Interviewer: The target is a MarR family winged helix-turn-helix transcriptional regulator from Bacteroidota.

Target sequence: MENCASKYSGCLYYSANALARNMTRLADKAFIGLGMSSSYAFLLMTANEKPGIQPKEICQYLQLSPSTVTRLIEKMEYKGLLKRKKVGRKTEVYPTKNGLAIQSDIIKAWNDLNDRYTSILGMNFSTQLTTRIHDANLKFE

Starting nanobody, numbered sequentially: EVQLVESGGGVVQPGGSLRLSCVASRIVFKDTSMAWYRQTPGNQRDWLATIKPDGSTNYADSVKGRFTVSRDNAKNTVYLQMNSLRPEDTALYYCRDMLWSYWGQGTLVTVSS

Predicted structure:
Amino acid sequence: MENCASKYSGCLYYSANALARNMTRLADKAFIGLGMSSSYAFLLMTANEKPGIQPKEICQYLQLSPSTVTRLIEKMEYKGLLKRKKVGRKTEVYPTKNGLAIQSDIIKAWNDLNDRYTSILGMNFSTQLTTRIHDANLKFE
Amino acid sequence: EVQLVESGGGVVQPGGSLRLSCVASRIVFKDTSMAWYRQTPGNQRDWLATIKPDGSTNYADSVKGRFTVSRDNAKNTVYLQMNSLRPEDTALYYCRDMLWSYWGQGTLVTVSS
């Protein structure tokens, strides 16, 4: 919406969805060379950083539903990047050797995404906006 | 989780120099972009500088030419060298992990005659 005002720019619902579409376009560009979507990349990165993390914790960290997290874990297991292990009554999620090997590429893609939107918005605006959006999302929990 | 500890703040006269340090506790530091911000009372934090894993840097116009960010990946440390300090540089200085968005507790810099 460069240099044009939307009729609906005063509507939080419409503006938030427009921003989400813009962020998705930047994420698609940043992650294209990795061969996986950002959702899978963030899940794998989380498991690499905290081996043994439980699906409940993943839901909290990624702000995703339990059904979504289960589906992502299953897909990553099928790809040989994660493994689930039962420990008593609990399920723990561990990276495989192949999953660990991708971590540096995920971090590079995440850095590229950060660079793309901070170049457009500026560092201060990006930081302030991210904080406000996060605080708002916490209120919906 | 990432823990960030800033140090090196203190009191200096205008025109003086100070070097800040920020030690991170995460082993993937070498892959992480790090940034410095500062904050005065009643204001939001202002971005000052970013250093990427490859060592490339970017600076806010207000500090370009006076401040230099650098990193030592072996020590998990990022530095801010501040030269030609001015009274308006008085602030609480924070480092930030750009991937996990953690902040340190800050280190105070006071520039006064």

Designer: All structures and binding effects here are computed predictions rather than laboratory measurements.

Interviewer: What do Val28Leu in the binder's CDR1 and Met98Gln and Leu99Pro in CDR3 do?

Designer: This mutant is predicted to bind better and becomes the working design. The longer Leu28 rests against target Gln103 and Ile107, where valine made little contact. Gln98 trades a contact with target Met123 for a hydrogen bond to Asn114. Pro99 keeps target Trp110 but releases Ile107. No single mutation can take the credit.

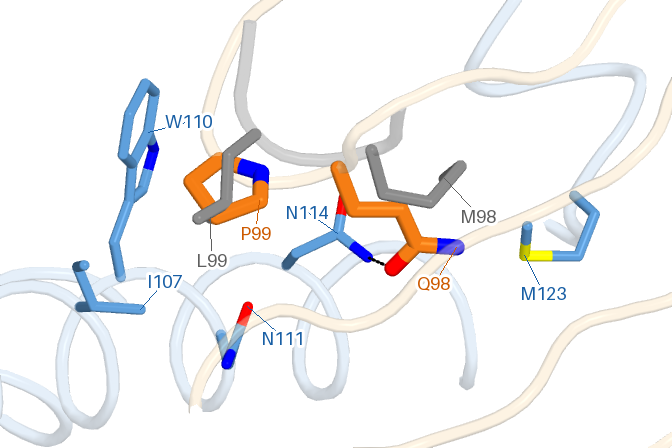
Leu99Pro and Met98Gln near target Trp110, Asn114 and Met123, with old side chains gray, new ones orange and target residues blue. The close-ups each come from a single predicted structure, whose polar contacts are dashed; a bond that most other predictions lack is treated as absent in the text.

Interviewer: And Arg96Tyr, in CDR3?

Designer: It ranks about the same, so arginine stays. Tyrosine loses the hydrogen bond to target Thr127, which suggests that bond contributes little.

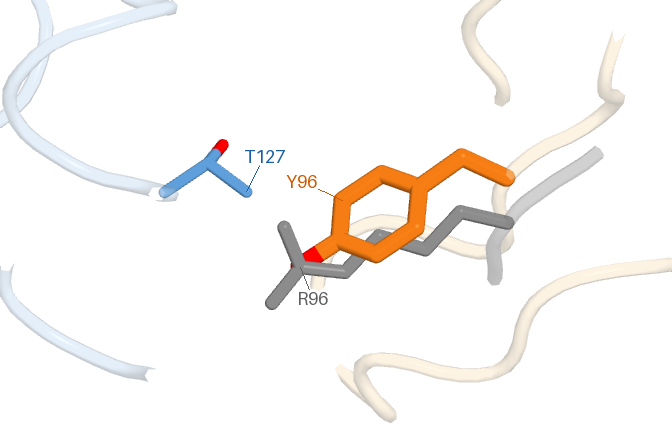
Arg96Tyr beside target Thr127.

Interviewer: What about Ser33Lys in CDR1, with Thr50Ile and Pro53Ile in CDR2?

Designer: That is a poorer predicted binder, and it is dropped. Where serine only grazed target Asn111, Lys33 lies against it, hydrogen-bonds to Asn114 and forms a salt bridge with Asp115. Both isoleucines remain peripheral, like their predecessors. The added contacts don't explain the decline.

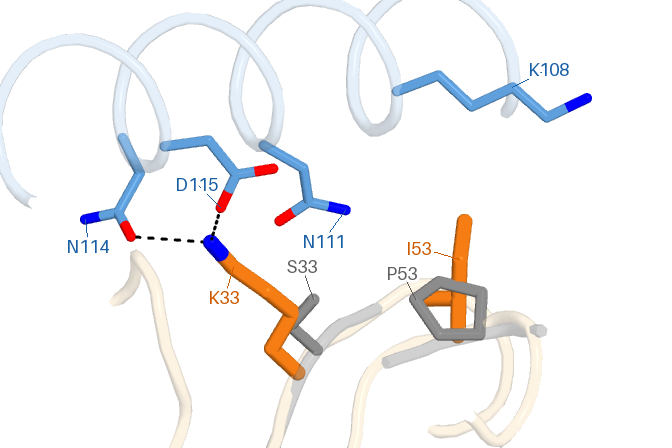
Ser33Lys and Pro53Ile near target Lys108, Asn111, Asn114 and Asp115.

Interviewer: Suppose we take Thr32Ile and Ser33Ile in CDR1, plus Ser101Gly in CDR3.

Designer: The mutant ranks better, and all three carry forward. Ile33 now sits against target Asn111, perhaps covering that surface better than the smaller serine. Ile32 only brushes target Ile107, and neither residue at 101 makes lasting contact. Their separate contributions are unknown.

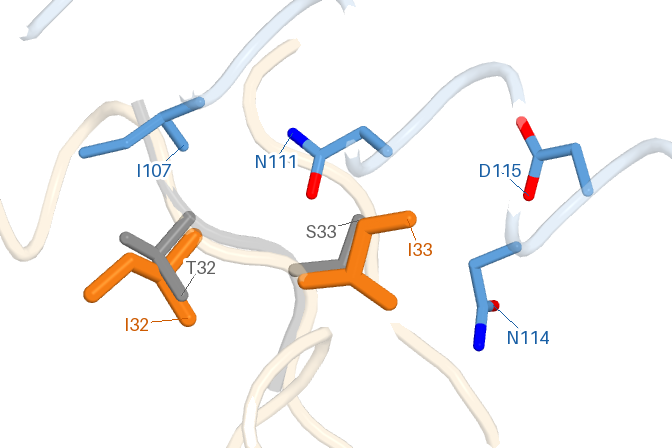
Ser33Ile and Thr32Ile near target Ile107 and Asn111.

Interviewer: How does Trp100Leu in CDR3 fare?

Designer: It is a better predicted binder and the new working design. Tryptophan touched target Met45, Glu49, Ile107 and Trp110; leucine keeps only Met45 and Trp110, both good hydrophobic partners. Meanwhile, binder Glu1 gains a backbone hydrogen bond with target Glu49, and binder Ile27 meets target Asn48 and Gln103. The smaller side chain may let the N-terminus and CDR1 settle closer.

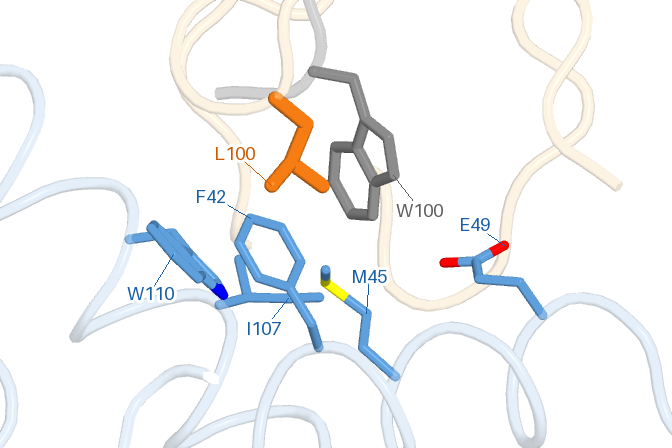
Trp100Leu among target Met45, Glu49, Ile107 and Trp110.

Interviewer: What happens with Asp31Leu and Ile32Tyr in CDR1, plus Leu100Trp?

Designer: Predicted binding is far worse. Leu31 cannot make aspartate's hydrogen bond to target Ser104. Tyr32 adds one to target Glu49, but Trp100 contacts Glu49 in place of Trp110. The recently gained Glu1 and Ile27 contacts disappear, possibly through crowding.

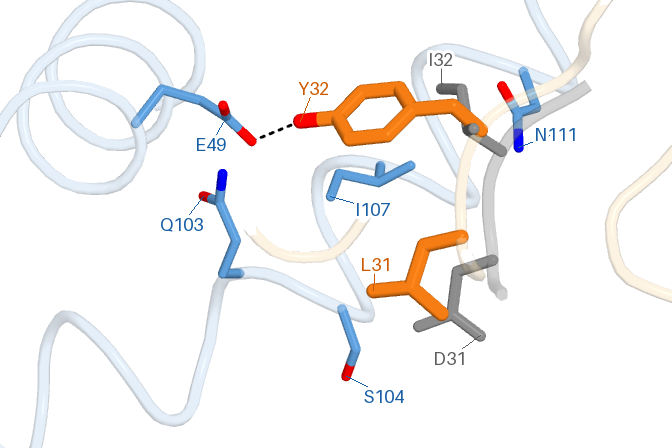
Asp31Leu and Ile32Tyr near target Glu49, Ser104 and Ile107.

Interviewer: And Pro99Leu alone?

Designer: It ranks far worse. Leucine touches the same target residues as proline, Trp110, Asn111 and Asn114, yet those Glu1 and Ile27 contacts vanish. Proline's ring restricts the backbone, so it probably holds CDR3 in a shape that helps seat the rest.

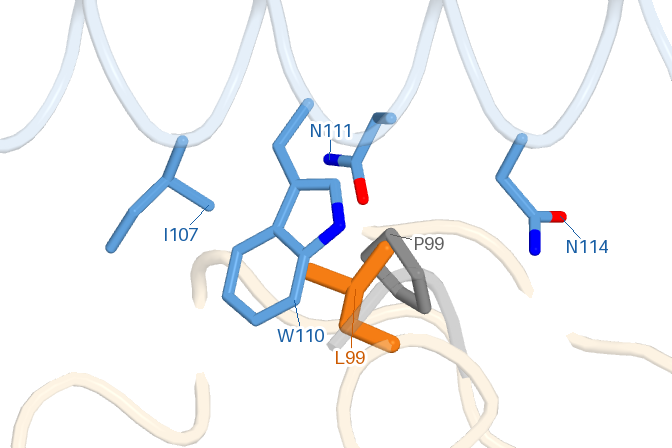
Pro99Leu beside target Trp110, Asn111 and Asn114.

Interviewer: What of Ile32Leu, Pro99Ile and Leu100Phe?

Designer: Together they give a far poorer predicted binder. Position 32 lets go of target Ile107, 99 of Asn114 and 100 of Trp110, and the same Glu1 and Ile27 contacts go. Losing proline is a plausible cause, though it isn't isolated here.

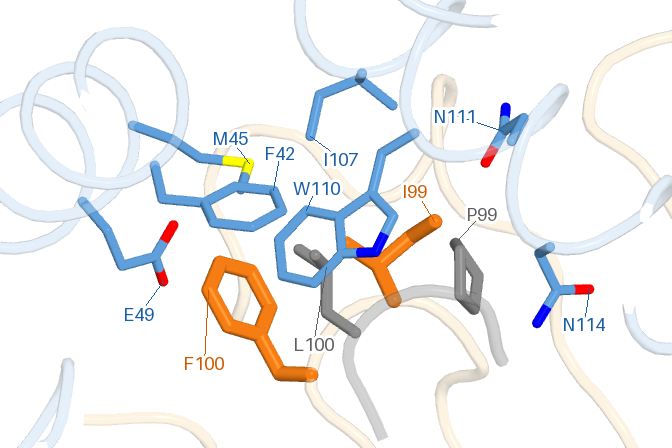
Pro99Ile and Leu100Phe near target Met45, Trp110 and Asn114.

Interviewer: How about Arg26Lys and Ile27Ser in CDR1, with Leu100Val?

Designer: The mutant is predicted to bind far worse. Lys26 preserves the salt bridge to target Glu49, but the small Ser27 loses target Asn48 and Gln103, and Val100 retains Trp110 without Met45. Shortening two hydrophobic side chains likely leaves gaps.

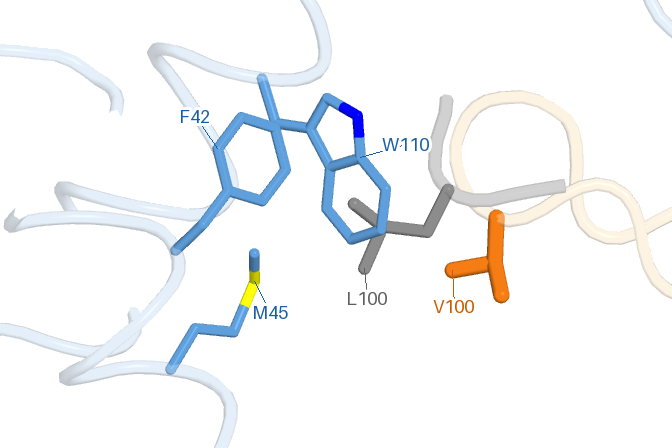
Leu100Val near target Met45 and Trp110.

Interviewer: What comes of Asp31Met, Arg96Asn and Gln98Lys?

Designer: They rank worse. Each removes a hydrogen bond to the target: Ser104 from position 31, Thr127 from 96 and Asn114 from 98. Met31 also swaps target Ile107 for Lys108. Since the Thr127 bond seemed dispensable earlier, the other losses are likelier to matter.

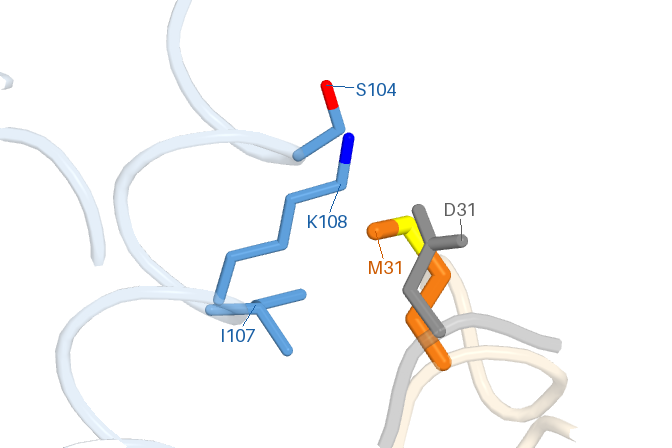
Asp31Met near target Ser104, Ile107 and Lys108.

Interviewer: And Leu28Lys, Ile32Val and Leu100Phe?

Designer: The ranking is essentially level, so the working design stands. Lys28 keeps target Gln103 and Ile107, presumably using its hydrocarbon stem, and Val32 still meets Ile107. Phe100 holds target Met45 and Trp110 and adds Ile107, though binder Gln98 loses its bond to target Asn114. An aromatic ring can evidently fit at 100 in this setting.

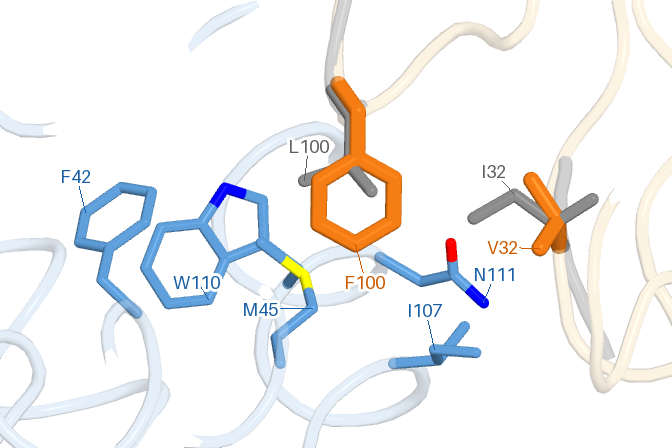
Leu100Phe and Ile32Val near target Met45, Ile107 and Trp110.

Interviewer: What about Ile32Ser, Pro99Leu and Leu100Trp?

Designer: This ranks far worse, and the binder shifts on the target. Ser32 loses target Ile107, Leu99 moves toward Met45, and Trp100 leaves Met45 and Trp110 for Thr46 and Glu49. Without proline, the loop may accommodate the bulky ring by rearranging.

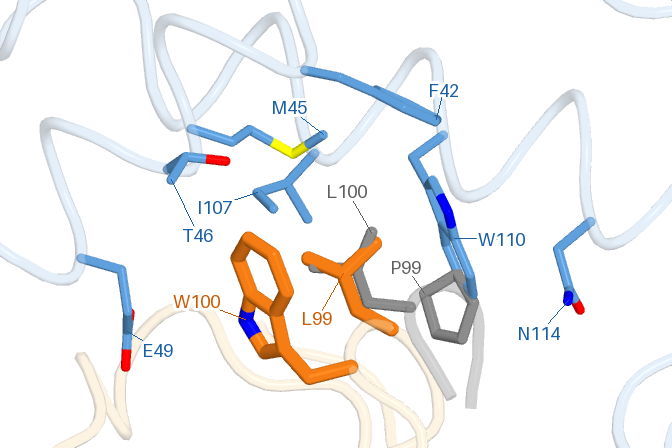
Pro99Leu and Leu100Trp near target Met45, Thr46, Glu49 and Trp110.

Interviewer: How do Ile33Tyr, Lys52Asn in CDR2 and Gln98Tyr compare?

Designer: They are predicted to bind far worse. Asn52 gives up the salt bridge to target Asp115. Tyr33 hydrogen-bonds to Asp115 but loses the backbone bond to Asn111, while Tyr98 bonds to target Tyr117 instead of Asn114. Binder Pro99 also loses both target asparagines, so the large rings may displace their neighbours.

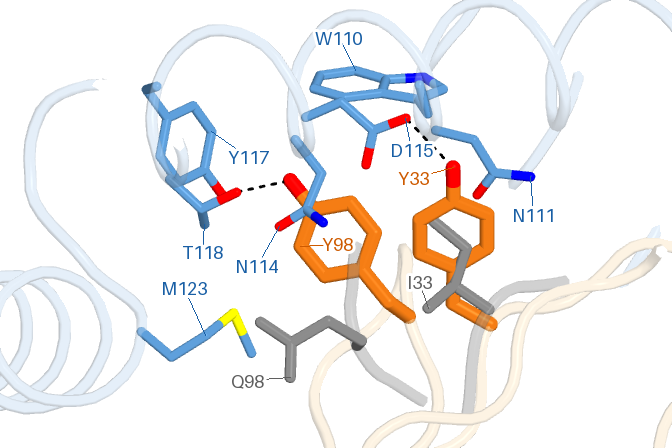
Gln98Tyr and Ile33Tyr near target Asn111, Asn114, Asp115 and Tyr117.

Interviewer: And Asp31Leu with Pro99Leu and Leu100Trp?

Designer: That is a poorer predicted binder. Trp100 keeps target Met45 and Trp110, but Leu31 loses the Ser104 hydrogen bond, Leu99 loses Asn114, and the Glu1 and Ile27 contacts go again. The decline is milder than for Pro99Leu alone, which the contacts don't explain.

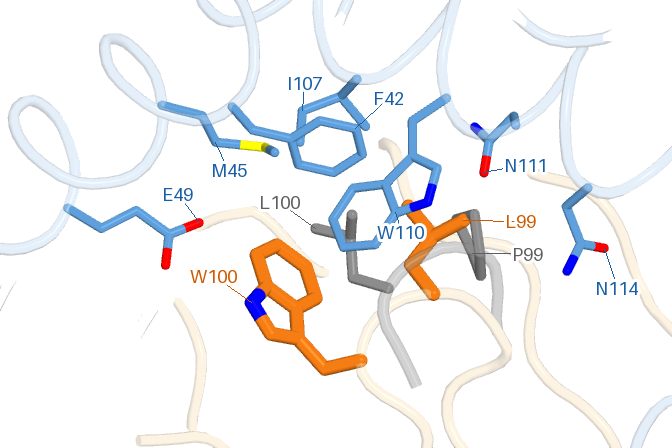
Pro99Leu and Leu100Trp near target Met45, Glu49, Trp110 and Asn114.

Interviewer: What do Arg26Tyr, Ile32Thr and Ile33Gln do?

Designer: The mutant ranks worse. Uncharged Tyr26 forfeits the salt bridge to target Glu49, and the more polar Thr32 only skims Ile107. Gln33 gains a hydrogen bond to target Asp115, apparently too little to compensate, and binder Ile27 loses its contacts.

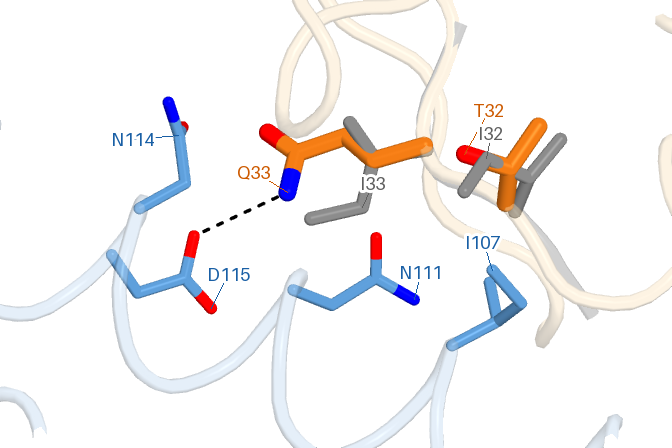
Ile33Gln and Ile32Thr near target Ile107, Asn111 and Asp115.

Interviewer: What about Ile27Glu, Ile32Ser and Gln98Asp?

Designer: Predicted binding is far worse. Glu27 loses target Asn48 and Gln103, and may be repelled by nearby Glu49. Ser32 offers target Ile107 little hydrophobic surface, while the shorter Asp98 loses the Asn114 bond and hardly reaches Met123.

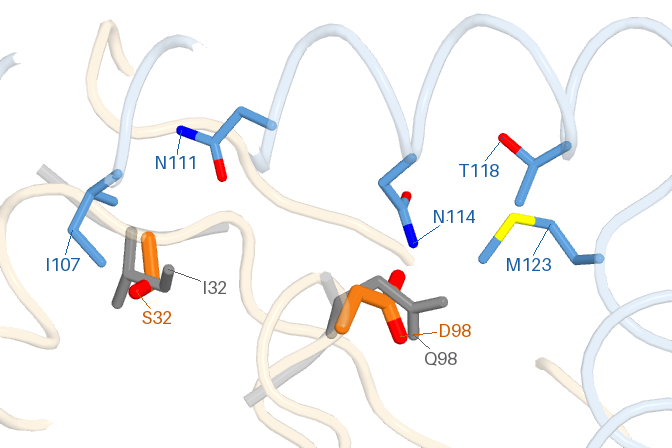
Gln98Asp and Ile32Ser near target Ile107, Asn114 and Met123.

Interviewer: And Leu100Val by itself?

Designer: It ranks worse. Valine makes no lasting contact where leucine met target Met45 and Trp110. Binder Ile32 also loses target Ile107, and binder Ile33 its backbone bond to target Asn111. One carbon shorter seems too short to anchor this patch.

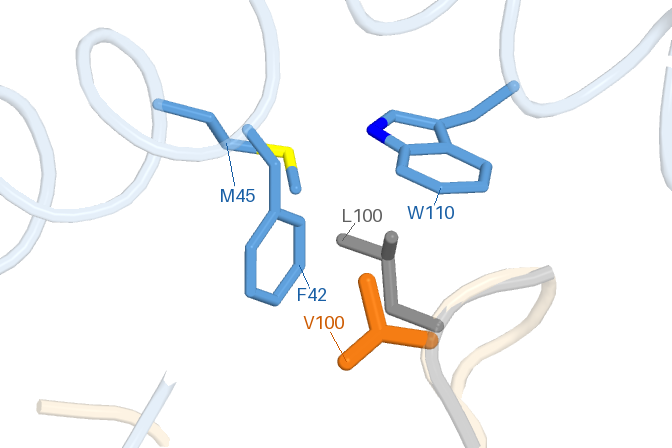
Leu100Val beside target Met45 and Trp110.

Interviewer: What does Ile33Arg do?

Designer: It is predicted to bind far worse. Arginine gains a hydrogen bond to target Asn114 and a salt bridge with Asp115, but loses the backbone bond to Asn111. Binder Gln98 also loses target Asn114 and Met123. The long side chain may compete for partners that binder Gln98 and Lys52 already serve.

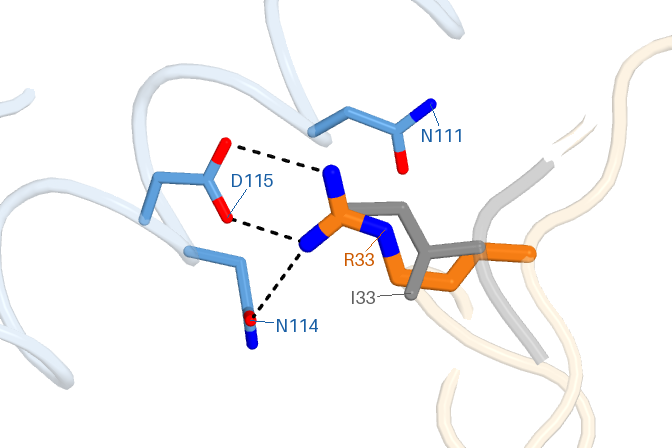
Ile33Arg near target Asn111, Asn114 and Asp115.

Interviewer: Which design is best overall?

Designer: The one carrying Val28Leu, Thr32Ile, Ser33Ile, Met98Gln, Leu99Pro, Trp100Leu and Ser101Gly. It ranks far better than the start, and its interface is predicted with confidence.

Final sequence: EVQLVESGGGVVQPGGSLRLSCVASRILFKDIIMAWYRQTPGNQRDWLATIKPDGSTNYADSVKGRFTVSRDNAKNTVYLQMNSLRPEDTALYYCRDQPLGYWGQGTLVTVSS

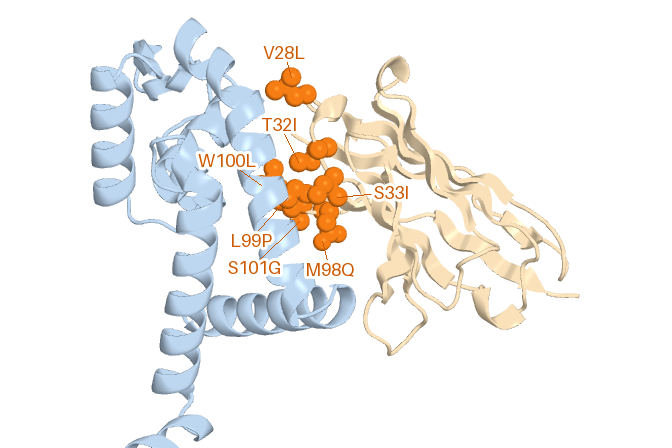
The final complex, target pale blue and binder pale orange, with side chains that differ from the start as orange spheres.

Interviewer: So what does this target want from a binder?

Designer: The clearest predicted preferences, from single mutations, are proline at 99 and leucine at 100 against target Trp110 and Met45, and isoleucine over arginine at 33 against Asn111.

Less directly, the predictions favor hydrophobic side chains at binder 27, 28 and 32, along target Asn48, Gln103 and Ile107. Around them, they favor positive charges at 26 and 52 for target Glu49 and Asp115, and hydrogen bonds from binder Asp31 and Gln98 to target Ser104 and Asn114. Framework residues Tyr37, Gln44, Trp47 and Trp103 cover the target from Met123 to Gln128, but are untested.

The predictions argue against replacing Pro99, tryptophan or valine at 100, and serine or glutamate at 27. They also disfavor reaching for target Asp115 from position 33: every mutant that makes that contact ranks worse.